User: Arginine is the signature residue of this site on the plasmid maintenance system killer protein from the Terrabacteria group. The binder is an antibody Fv.

Target: MRFKDRDIEAFWLDSSRFIPRRVPPELRRSLFRKLQMLDAAEASGSLNDLRVPPSNRLERLSGDRAGCYSIRVNRQWRLCFLWTKHGIEGVELVDYH

Starting Fv: VH: EVKLDETGGGLVQPGRPMKLSCVASGFTFSDALMNWVRQSPEKGLEWVAQIDLEEDGGETYYSDSVKGRFTISRDDSKSSVYLQMNNLRVEDMGIYYCTGEIDYLDYWGQGTSVTVSS VL: DVVMTQTPLSLPVSLGDQASISCRSSQSLSEYFEVPDLRWYLQKPGQSPKVLIYKTSNRASGVPDRFSGSGSGTDFTLKISRVEAEDLGVYFCSQDDYEPTTFGGGTKLEIK

A model of the two together, with the target as the first chain:
Amino acid sequence: MRFKDRDIEAFWLDSSRFIPRRVPPELRRSLFRKLQMLDAAEASGSLNDLRVPPSNRLERLSGDRAGCYSIRVNRQWRLCFLWTKHGIEGVELVDYH
Amino acid sequence: EVKLDETGGGLVQPGRPMKLSCVASGFTFSDALMNWVRQSPEKGLEWVAQIDLEEDGGETYYSDSVKGRFTISRDDSKSSVYLQMNNLRVEDMGIYYCTGEIDYLDYWGQGTSVTVSS
Amino acid sequence: DVVMTQTPLSLPVSLGDQASISCRSSQSLSEYFEVPDLRWYLQKPGQSPKVLIYKTSNRASGVPDRFSGSGSGTDFTLKISRVEAEDLGVYFCSQDDYEPTTFGGGTKLEIK
């Protein structure tokens, strides 16, 4: 899976050493779990796997991110990404407040 | 059968506190976003507070009209959500509903009445 | 805050009539998500609101197929193809695409 956000990519590769400053400590475990779900959905080739758990609230986006999808981290944060034939691309942590 | 049972309402003087409780059943409580919504003749339905899933950090959110005065909390082991209301005002008066939402589908309790009278 | 304006405020019908209720938002609900989080509720006398439609057009479990929701942008509609006595009460719309969640003022569906 390919990333747009360098801090999120670094966190994914080594979550014990690289922690994004914009992510509060209470969200770090949840953020990593959501990244694991993206990785697993890419490996299975099934976007619809991301509808479980239902708290993911998998959405197709419109406007500036039309053609992208997102899953929920919490009320404030979503992981946005492109679902392509080559895998998940452009992974980005976005403030949707 | 989904059930949400609110308790703790009643008559309270302005400036005093009150705590509402809600016990839920019939859905996976740990998967639900929990809310309080109030209804009054003057303002209709108003969202009051939300608490996120514990596994997603348990973050709390409040309407501007109640920030700093109200505190929402949850206890997943008891399938319960609470609303601590401090410094109550006359404009806080209404019927308070507990709601649970899973994947955009929400369930409402029957409500508990809060009367603020000087 | 997004203002949700419902029309009409009161909708008298005969049993068996088609009914149509409008909900208009003060700003477009399709800006961030392809399908707006626009919901419809029925509040029967002495009861709490119960969801009928979520995500613009999806019927909640147990809601008869005579209820349908539609719309996009700022304009949304709830239709009842054949009104029954159990459908009487106050209908509310809500949006949750923009914080805070906001509700319409209600439409009373009543006999006459």
């Amino acid at each position: 899976m390919r990333f747009k956000d360098r801090d999120i990519e670094a966190f994914w590769l080594d979550s014990s050493r690289f922690i994004p400053r914009r992510v509060p400590p209470e969200l770090r475990r949840s953020l990593f779990r959501k990244l694991q779900m993206l990785d697993a959905a890419e490996a299975s080739g099934s976007l619809n796997d991301l509808r479980v758990p239902p708290s993911n609230r998998l959405e197709r986006l419109s406007g500036d991110r039309a053609g992208c999808y997102s899953i929920r981290v919490n009320r404030q944060w979503r992981l946005c990404f492109l679902w392509t034939k080559h895998g998940i691309e452009g992974v980005e942590l976005v403030d949707y407040h | 059968e989904v059930k949400l049972d609110e308790t703790g309402g009643g008559l309270v003087q302005p400036g005093r506190p009150m705590k509402l409780s809600c016990v839920a059943s019939g859905f996976t409580f740990s998967d639900a976003l929990m809310n309080w919504v109030r209804q009054s003749p003057e303002k209709g339905l108003e969202w009051v507070a939300q608490i996120d899933l514990e596994e997603d950090g348990g973050e709390t959110y409040y309407s501007d009209s109640v920030k700093g005065r109200f505190t929402i909390s949850r206890d997943d082991s008891k399938s319960s959500v609470y609303l601590q209301m401090n410094n109550l005002r006359v404009e806080d008066m209404g019927i308070y509903y507990c709601t649970g939402e899973i994947d955009y589908l929400d369930y409402w309790g029957q409500g508990t009445s809060v009367t603020v009278s000087s | 805050d997004v203002v949700m304006t419902q029309t009409p405020l009161s909708l008298p019908v005969s049993l068996g009539d088609q009914a149509s209720i409008s909900c208009r938002s003060s700003q477009s609900l399709s800006e961030y998500f392809e399908v707006p989080d626009l919901r419809w509720y029925l509040q029967k006398p002495g009861q709490s609101p119960k969801v009928l439609i979520y995500k613009t057009s999806n019927r909640a479990s147990g809601v008869p197929d005579r209820f349908s929701g539609s719309g996009s942008g700022t304009d949304f509609t709830l239709k009842i193809s054949r009104v029954e006595a159990e459908d009487l009460g106050v209908y509310f719309c809500s949006q949750d695409d923009y914080e805070p969640t906001t509700f319409g003022g209600g439409t009373k569906l009543e006999i006459k």

How should I read its mutants?

Advisor: Every structure and binding effect here is inferred by computation, not observed. Each mutant is built on and compared with the baseline, the best design so far. Numbering is sequential along each chain. Binder residues are marked VH or VL; unmarked ones are the target's.

User: What happens with VH Asp52 to Arg and VL Glu34 to Asp?

Advisor: The mutant ranks far worse, with no reliable pose. VH Asp52 forms a salt bridge with target Arg72, as VL Glu34 does with Arg60. Facing Arg72 with another arginine plausibly causes repulsion, though neither mutation is isolated.

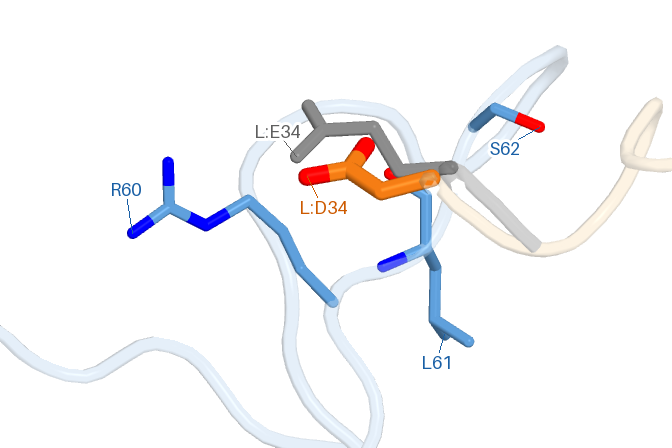
VL Glu34 to Asp, overlaid on the baseline pose, with the old side chain gray, the new orange, and target Arg60, Leu61 and Ser62 blue. In every panel, a dashed line is a polar contact in that particular model; the text goes by what most predictions agree on, which may be fewer bonds.

User: And VH Asp52 to Glu?

Advisor: Predicted affinity falls, so the baseline stays. The longer acid keeps the Arg72 salt bridge and a hydrogen bond to the Arg75 backbone, and also meets Asn74. VH Asp56 loses its hydrogen bond to Ser30, but the contacts don't clearly explain the drop.

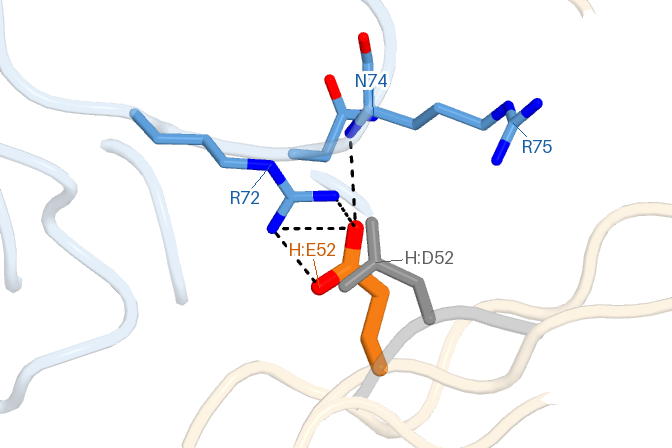
VH Asp52 to Glu, beside target Arg72, Asn74 and Arg75.

User: VH Asp52 to Lys with VH Glu55 to Met?

Advisor: This pair is predicted to be very harmful, and its placement is uncertain. It removes acids beside Arg72 and Arg33 and adds a positive charge, probably a poor match for this basic patch.

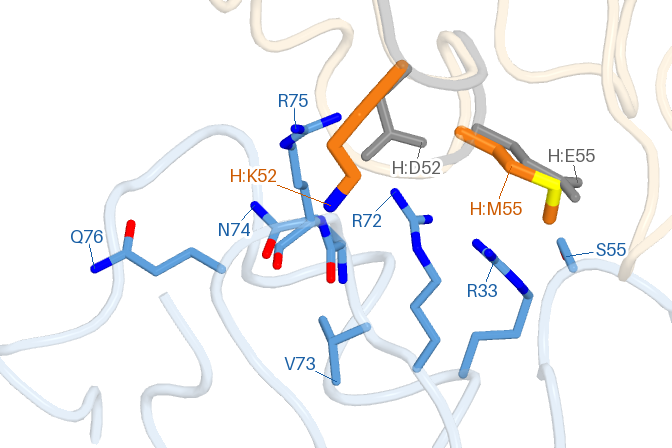
VH Asp52 to Lys and VH Glu55 to Met, overlaid on the baseline pose near target Arg33, Arg72 and Arg75.

User: What about VH Leu53 to Asp and VH Tyr104 to Lys?

Advisor: It ranks worse. VH Asp53 gains a hydrogen bond to Ser55, but the tyrosine's contacts with Arg57 and Glu59 vanish, and the lysine lies near positively charged Arg51. Those costs may outweigh the gain.

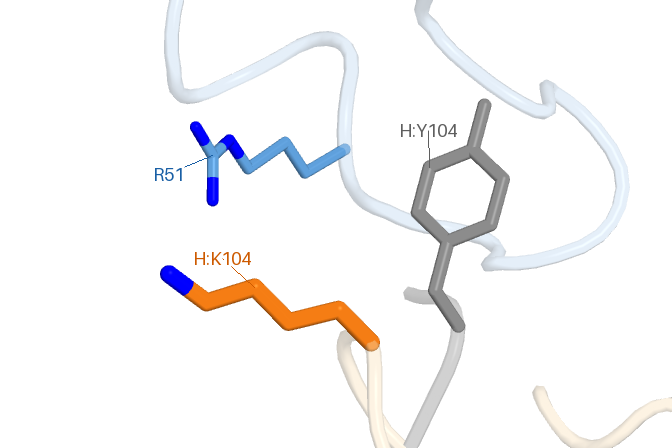
VH Tyr104 to Lys near target Arg51, with the old binder overlaid on the new pose.

User: VH Gly57 to Ser and VH Glu101 to Asp?

Advisor: Predicted affinity rises, making this the baseline. The serine only grazes the target around Glu26 and Leu27, while the shorter CDR-H3 acid keeps its salt bridge with Arg57. VH Asp31 gains contact with Pro54, but no single cause stands out.

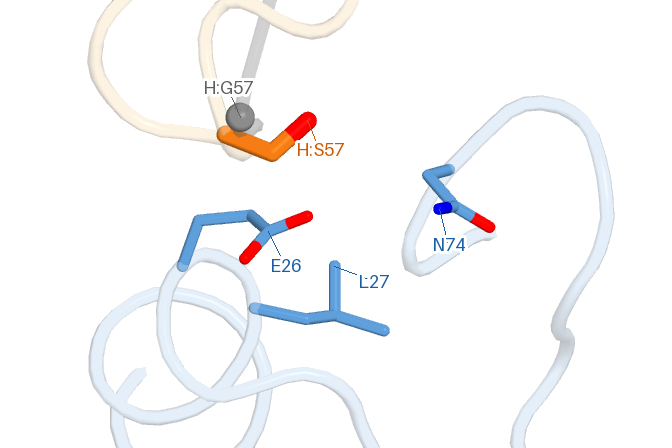
VH Gly57 to Ser, near target Glu26, Leu27 and Asn74.

User: How do VH Tyr104 to Ser and VL Glu34 to Leu fare?

Advisor: They rank about level with the baseline and aren't kept. Serine gives up the ring's packing. Leucine loses the Arg60 salt bridge but preserves the packing and backbone hydrogen bond there. A new bridge from VL Asp37 to Arg57 may compensate.

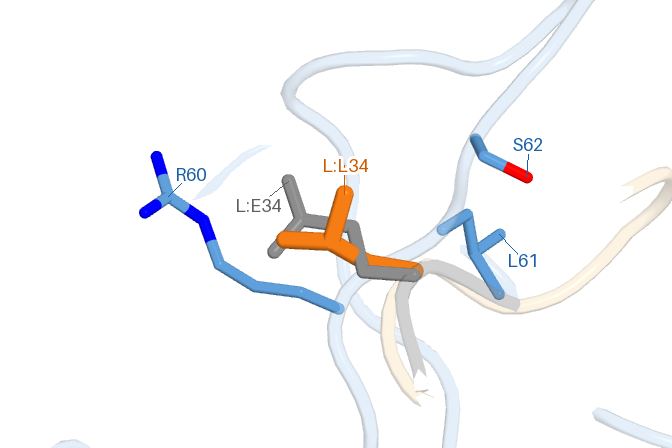
VL Glu34 to Leu, beside target Arg60, Leu61 and Ser62.

User: VH Glu55 to Ala?

Advisor: It is predicted to be harmless but no help, so the baseline stands. Packing and a salt bridge with Arg33 give way to a backbone hydrogen bond, suggesting this acid is dispensable.

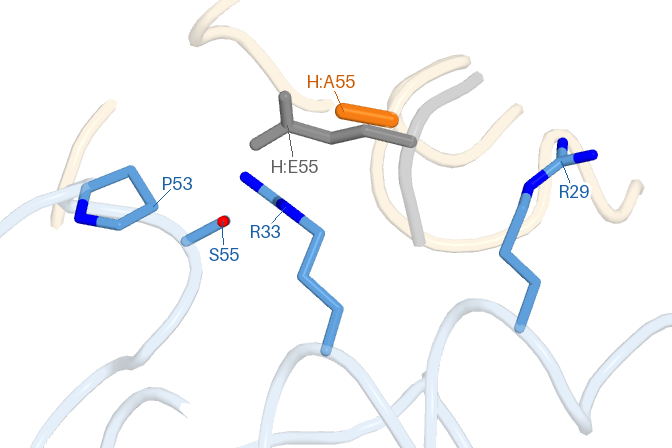
VH Glu55 to Ala, near target Arg29 and Arg33.

User: And VL Asp37 to Lys?

Advisor: This mutant is predicted to bind better and becomes the baseline. The aspartate only brushes Arg57, whereas lysine rests against target Glu59 and takes over its salt bridge from VL Lys55. A long cation apparently suits this acidic spot.

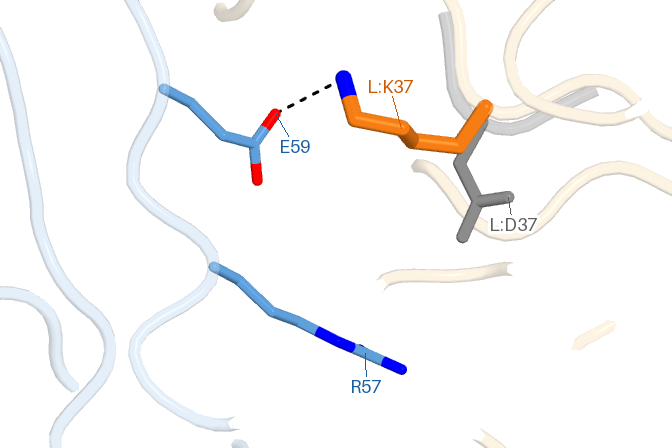
VL Asp37 to Lys, with target Arg57 and Glu59.

User: VH Leu33 to Phe plus VH Tyr104 to Asp?

Advisor: Together they are expected to hurt. Phenylalanine extends the packing from Arg72 to Ser55 and Arg57. Aspartate pairs with Arg57, but replaces a hydrogen bond to Glu59 with likely repulsion, which may cancel those gains.

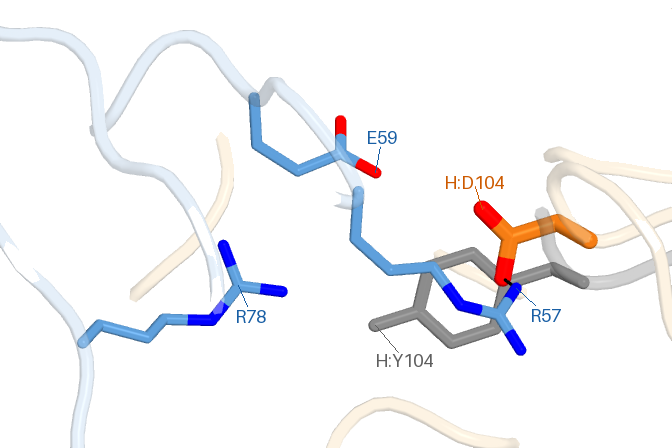
VH Tyr104 to Asp, among target Arg57, Glu59 and Arg78.

User: What of VH Asp52 to Ser and VL Glu34 to Asn?

Advisor: Predicted affinity falls sharply, and no dependable pose emerges. Neutral side chains cannot form the salt bridges to Arg72 and Arg60. The VL Leu34 mutant manages without the latter, so losing the former is the likelier cause.

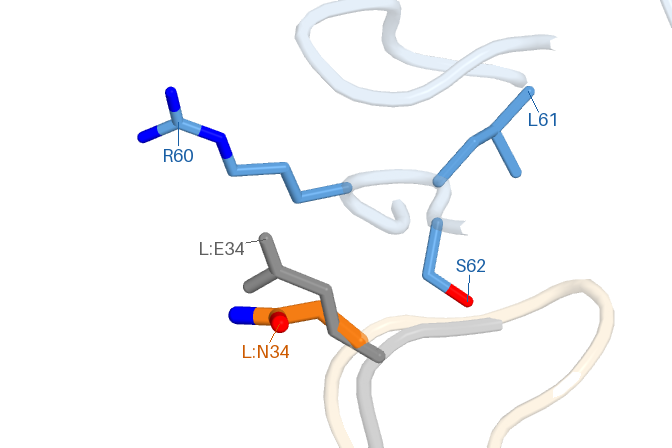
VL Glu34 to Asn, beside target Arg60, Leu61 and Ser62.

User: VH Glu55 to Asp, VH Asp103 to Thr, VH Tyr104 to His and VL Glu34 to His?

Advisor: That combination ranks far worse. VH Asp55 touches Arg33 without the salt bridge, and VH Thr103 remains peripheral. VH His104 makes no stable contact, while VL His34 loses the hold on Arg60, backbone bond included. These losses probably add up.

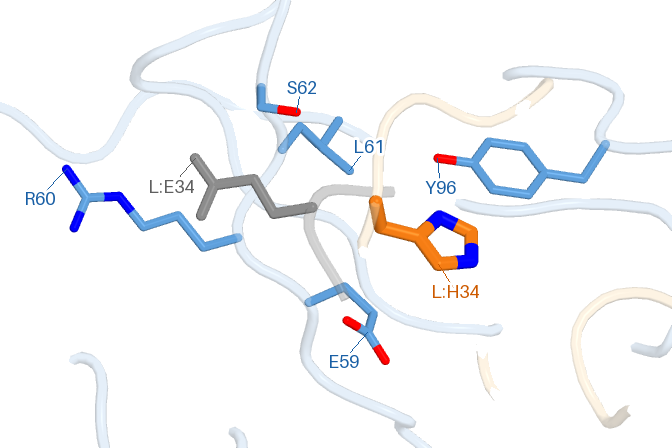
VL Glu34 to His, near target Glu59, Arg60, Ser62 and Tyr96.

User: VH Asp52 to Glu, VH Tyr104 to Trp, VL Glu31 to Lys and VL Glu99 to Asp?

Advisor: The set ranks better, and all four carry forward. Tryptophan keeps the tyrosine's contacts and adds packing against Glu59. VH Glu52 holds Arg72 while reaching Asn74 and the Arg75 backbone, VL Asp99 retains the Arg75 salt bridge, and VL Lys31 skims Ser62. Since VH Glu52 alone ranks worse in the starting design, the gain may come from its companions or the changed context.

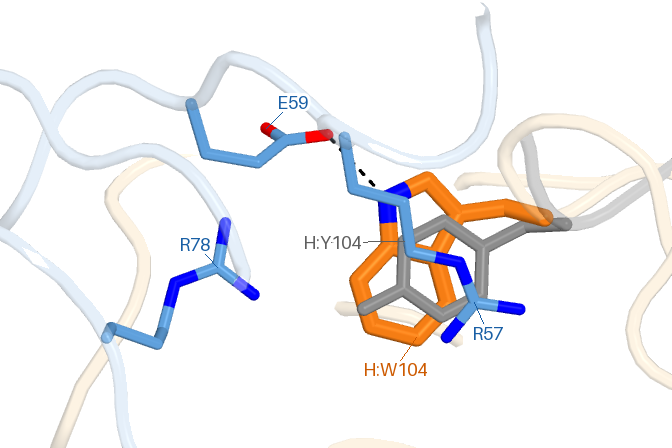
VH Tyr104 to Trp, among target Arg57, Glu59 and Arg78.

User: How about VH Glu52 to Phe with VL Glu34 to Lys?

Advisor: The mutant is predicted to bind far worse and cannot be placed reliably. Arg72 and Arg60 both lose acidic partners, and the lysine may repel Arg60.

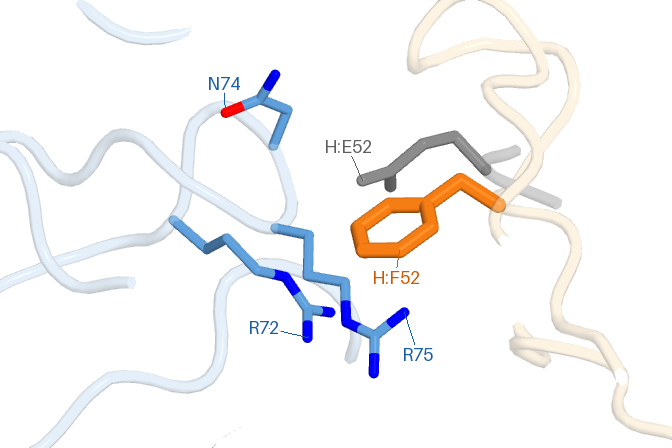
VH Glu52 to Phe, beside target Arg72, Asn74 and Arg75.

User: VH Asp56 to Ala, VH Asp101 to Tyr, VH Asp103 to Lys and VL Pro100 to Glu?

Advisor: These are expected to hurt badly, and the pose is unresolved. Removing the acids that pair with Arg33 and Arg57 is a plausible cause, though the mutations near Glu59 and Arg75 could contribute.

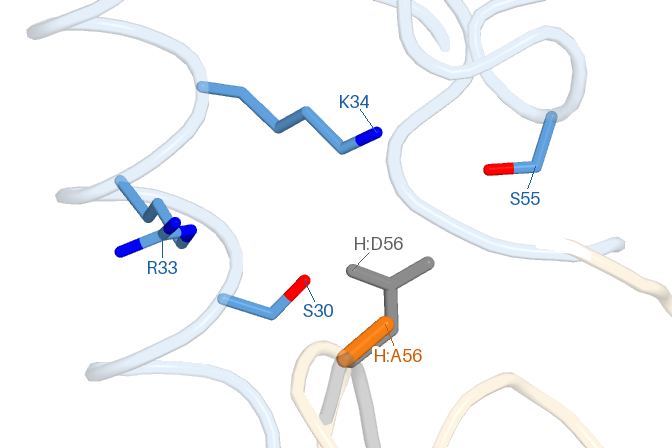
VH Asp56 to Ala, near target Ser30, Arg33 and Lys34.

User: And VH Ser57 to Thr with VH Glu59 to Asp?

Advisor: Predicted affinity is about unchanged, and the baseline remains. Threonine settles against Leu27, while the shorter acid loses a hydrogen bond to Asn74 and stays near negatively charged Glu26, perhaps an even trade.

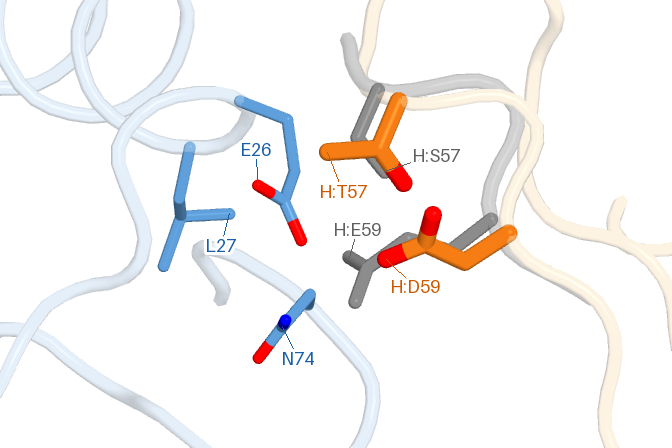
VH Ser57 to Thr and VH Glu59 to Asp, near target Glu26, Leu27 and Asn74.

User: VH Asp31 to Leu and VL Tyr32 to Phe?

Advisor: The pair is predicted to be helpful and joins the baseline. Leucine keeps the contact with Pro54. Phenylalanine retains the Tyr96 contact and backbone bonds to Ser62, and now nestles against Leu61, Arg78, Cys80 and Val94. Shedding the hydroxyl may suit this largely nonpolar pocket, though the leucine could share the credit.

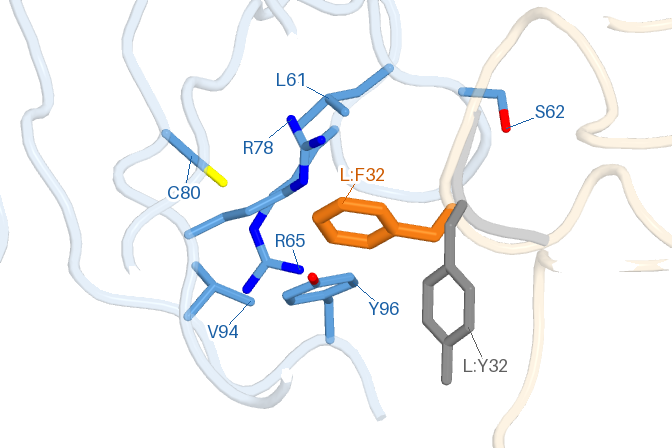
VL Tyr32 to Phe, among target Leu61, Arg78, Cys80, Val94 and Tyr96.

User: VH Leu33 to Glu and VL Phe32 to Leu?

Advisor: Predicted affinity falls steeply. Glutamate gains salt bridges to Arg57 and Arg72, but VL Leu32 keeps only the Ser62 bonds and Tyr96 contact. Vacating the pocket, burying a charge, or both may be responsible.

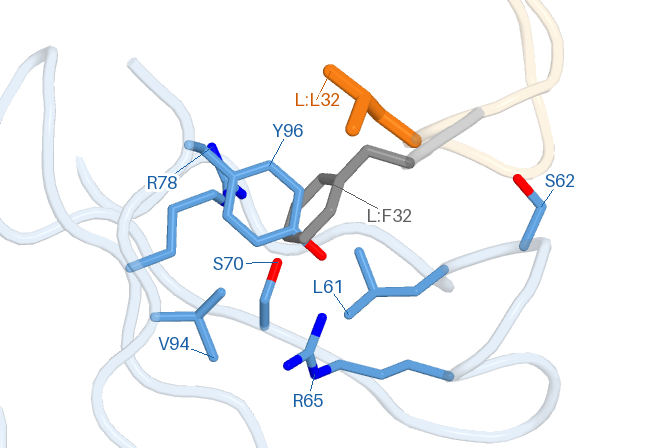
VL Phe32 to Leu, among target Leu61, Ser62, Val94 and Tyr96.

User: Which design ranks best overall?

Advisor: It combines VH Leu31, VH Glu52, VH Ser57, VH Asp101 and VH Trp104 with VL Lys31, VL Phe32, VL Lys37 and VL Asp99. It ranks far better than the start, with a confidently predicted interface.

Final Fv: VH: EVKLDETGGGLVQPGRPMKLSCVASGFTFSLALMNWVRQSPEKGLEWVAQIELEEDSGETYYSDSVKGRFTISRDDSKSSVYLQMNNLRVEDMGIYYCTGDIDWLDYWGQGTSVTVSS VL: DVVMTQTPLSLPVSLGDQASISCRSSQSLSKFFEVPKLRWYLQKPGQSPKVLIYKTSNRASGVPDRFSGSGSGTDFTLKISRVEAEDLGVYFCSQDDYDPTTFGGGTKLEIK

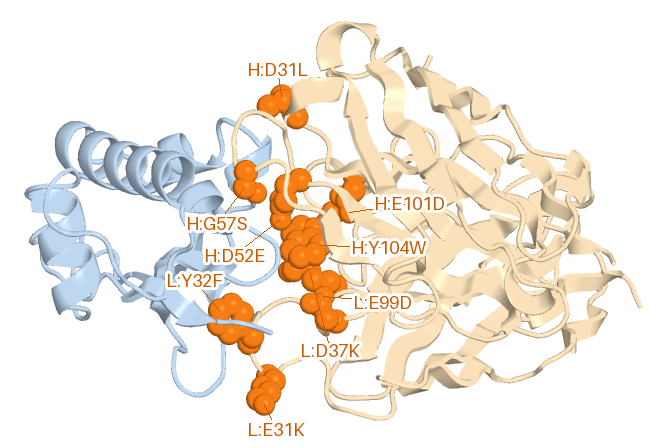
The final complex, with the target pale blue, the binder pale orange and side chains that differ from the start as orange spheres.

User: What does this target want from a binder?

Advisor: The predictions favor acids facing its arginines: VH position 52 at Arg72, VH 56 at Arg33, VH 101 at Arg57 and VL 99 at Arg75. Target Glu59 instead suits a lysine at VL 37, the only gain traced to a single mutation.

They also favor phenylalanine at VL 32 in the pocket around Leu61, a large hydrogen-bonding aromatic at VH 104 across Arg57 and Glu59, and CDR-L1 backbone bonds to Arg60 and Ser62. VH 55 tolerates alanine.

They argue against losing the acid at VH 52, putting a charge at VH 104, or trading pocket packing for extra salt bridges, although each warning rests on mutants with several mutations.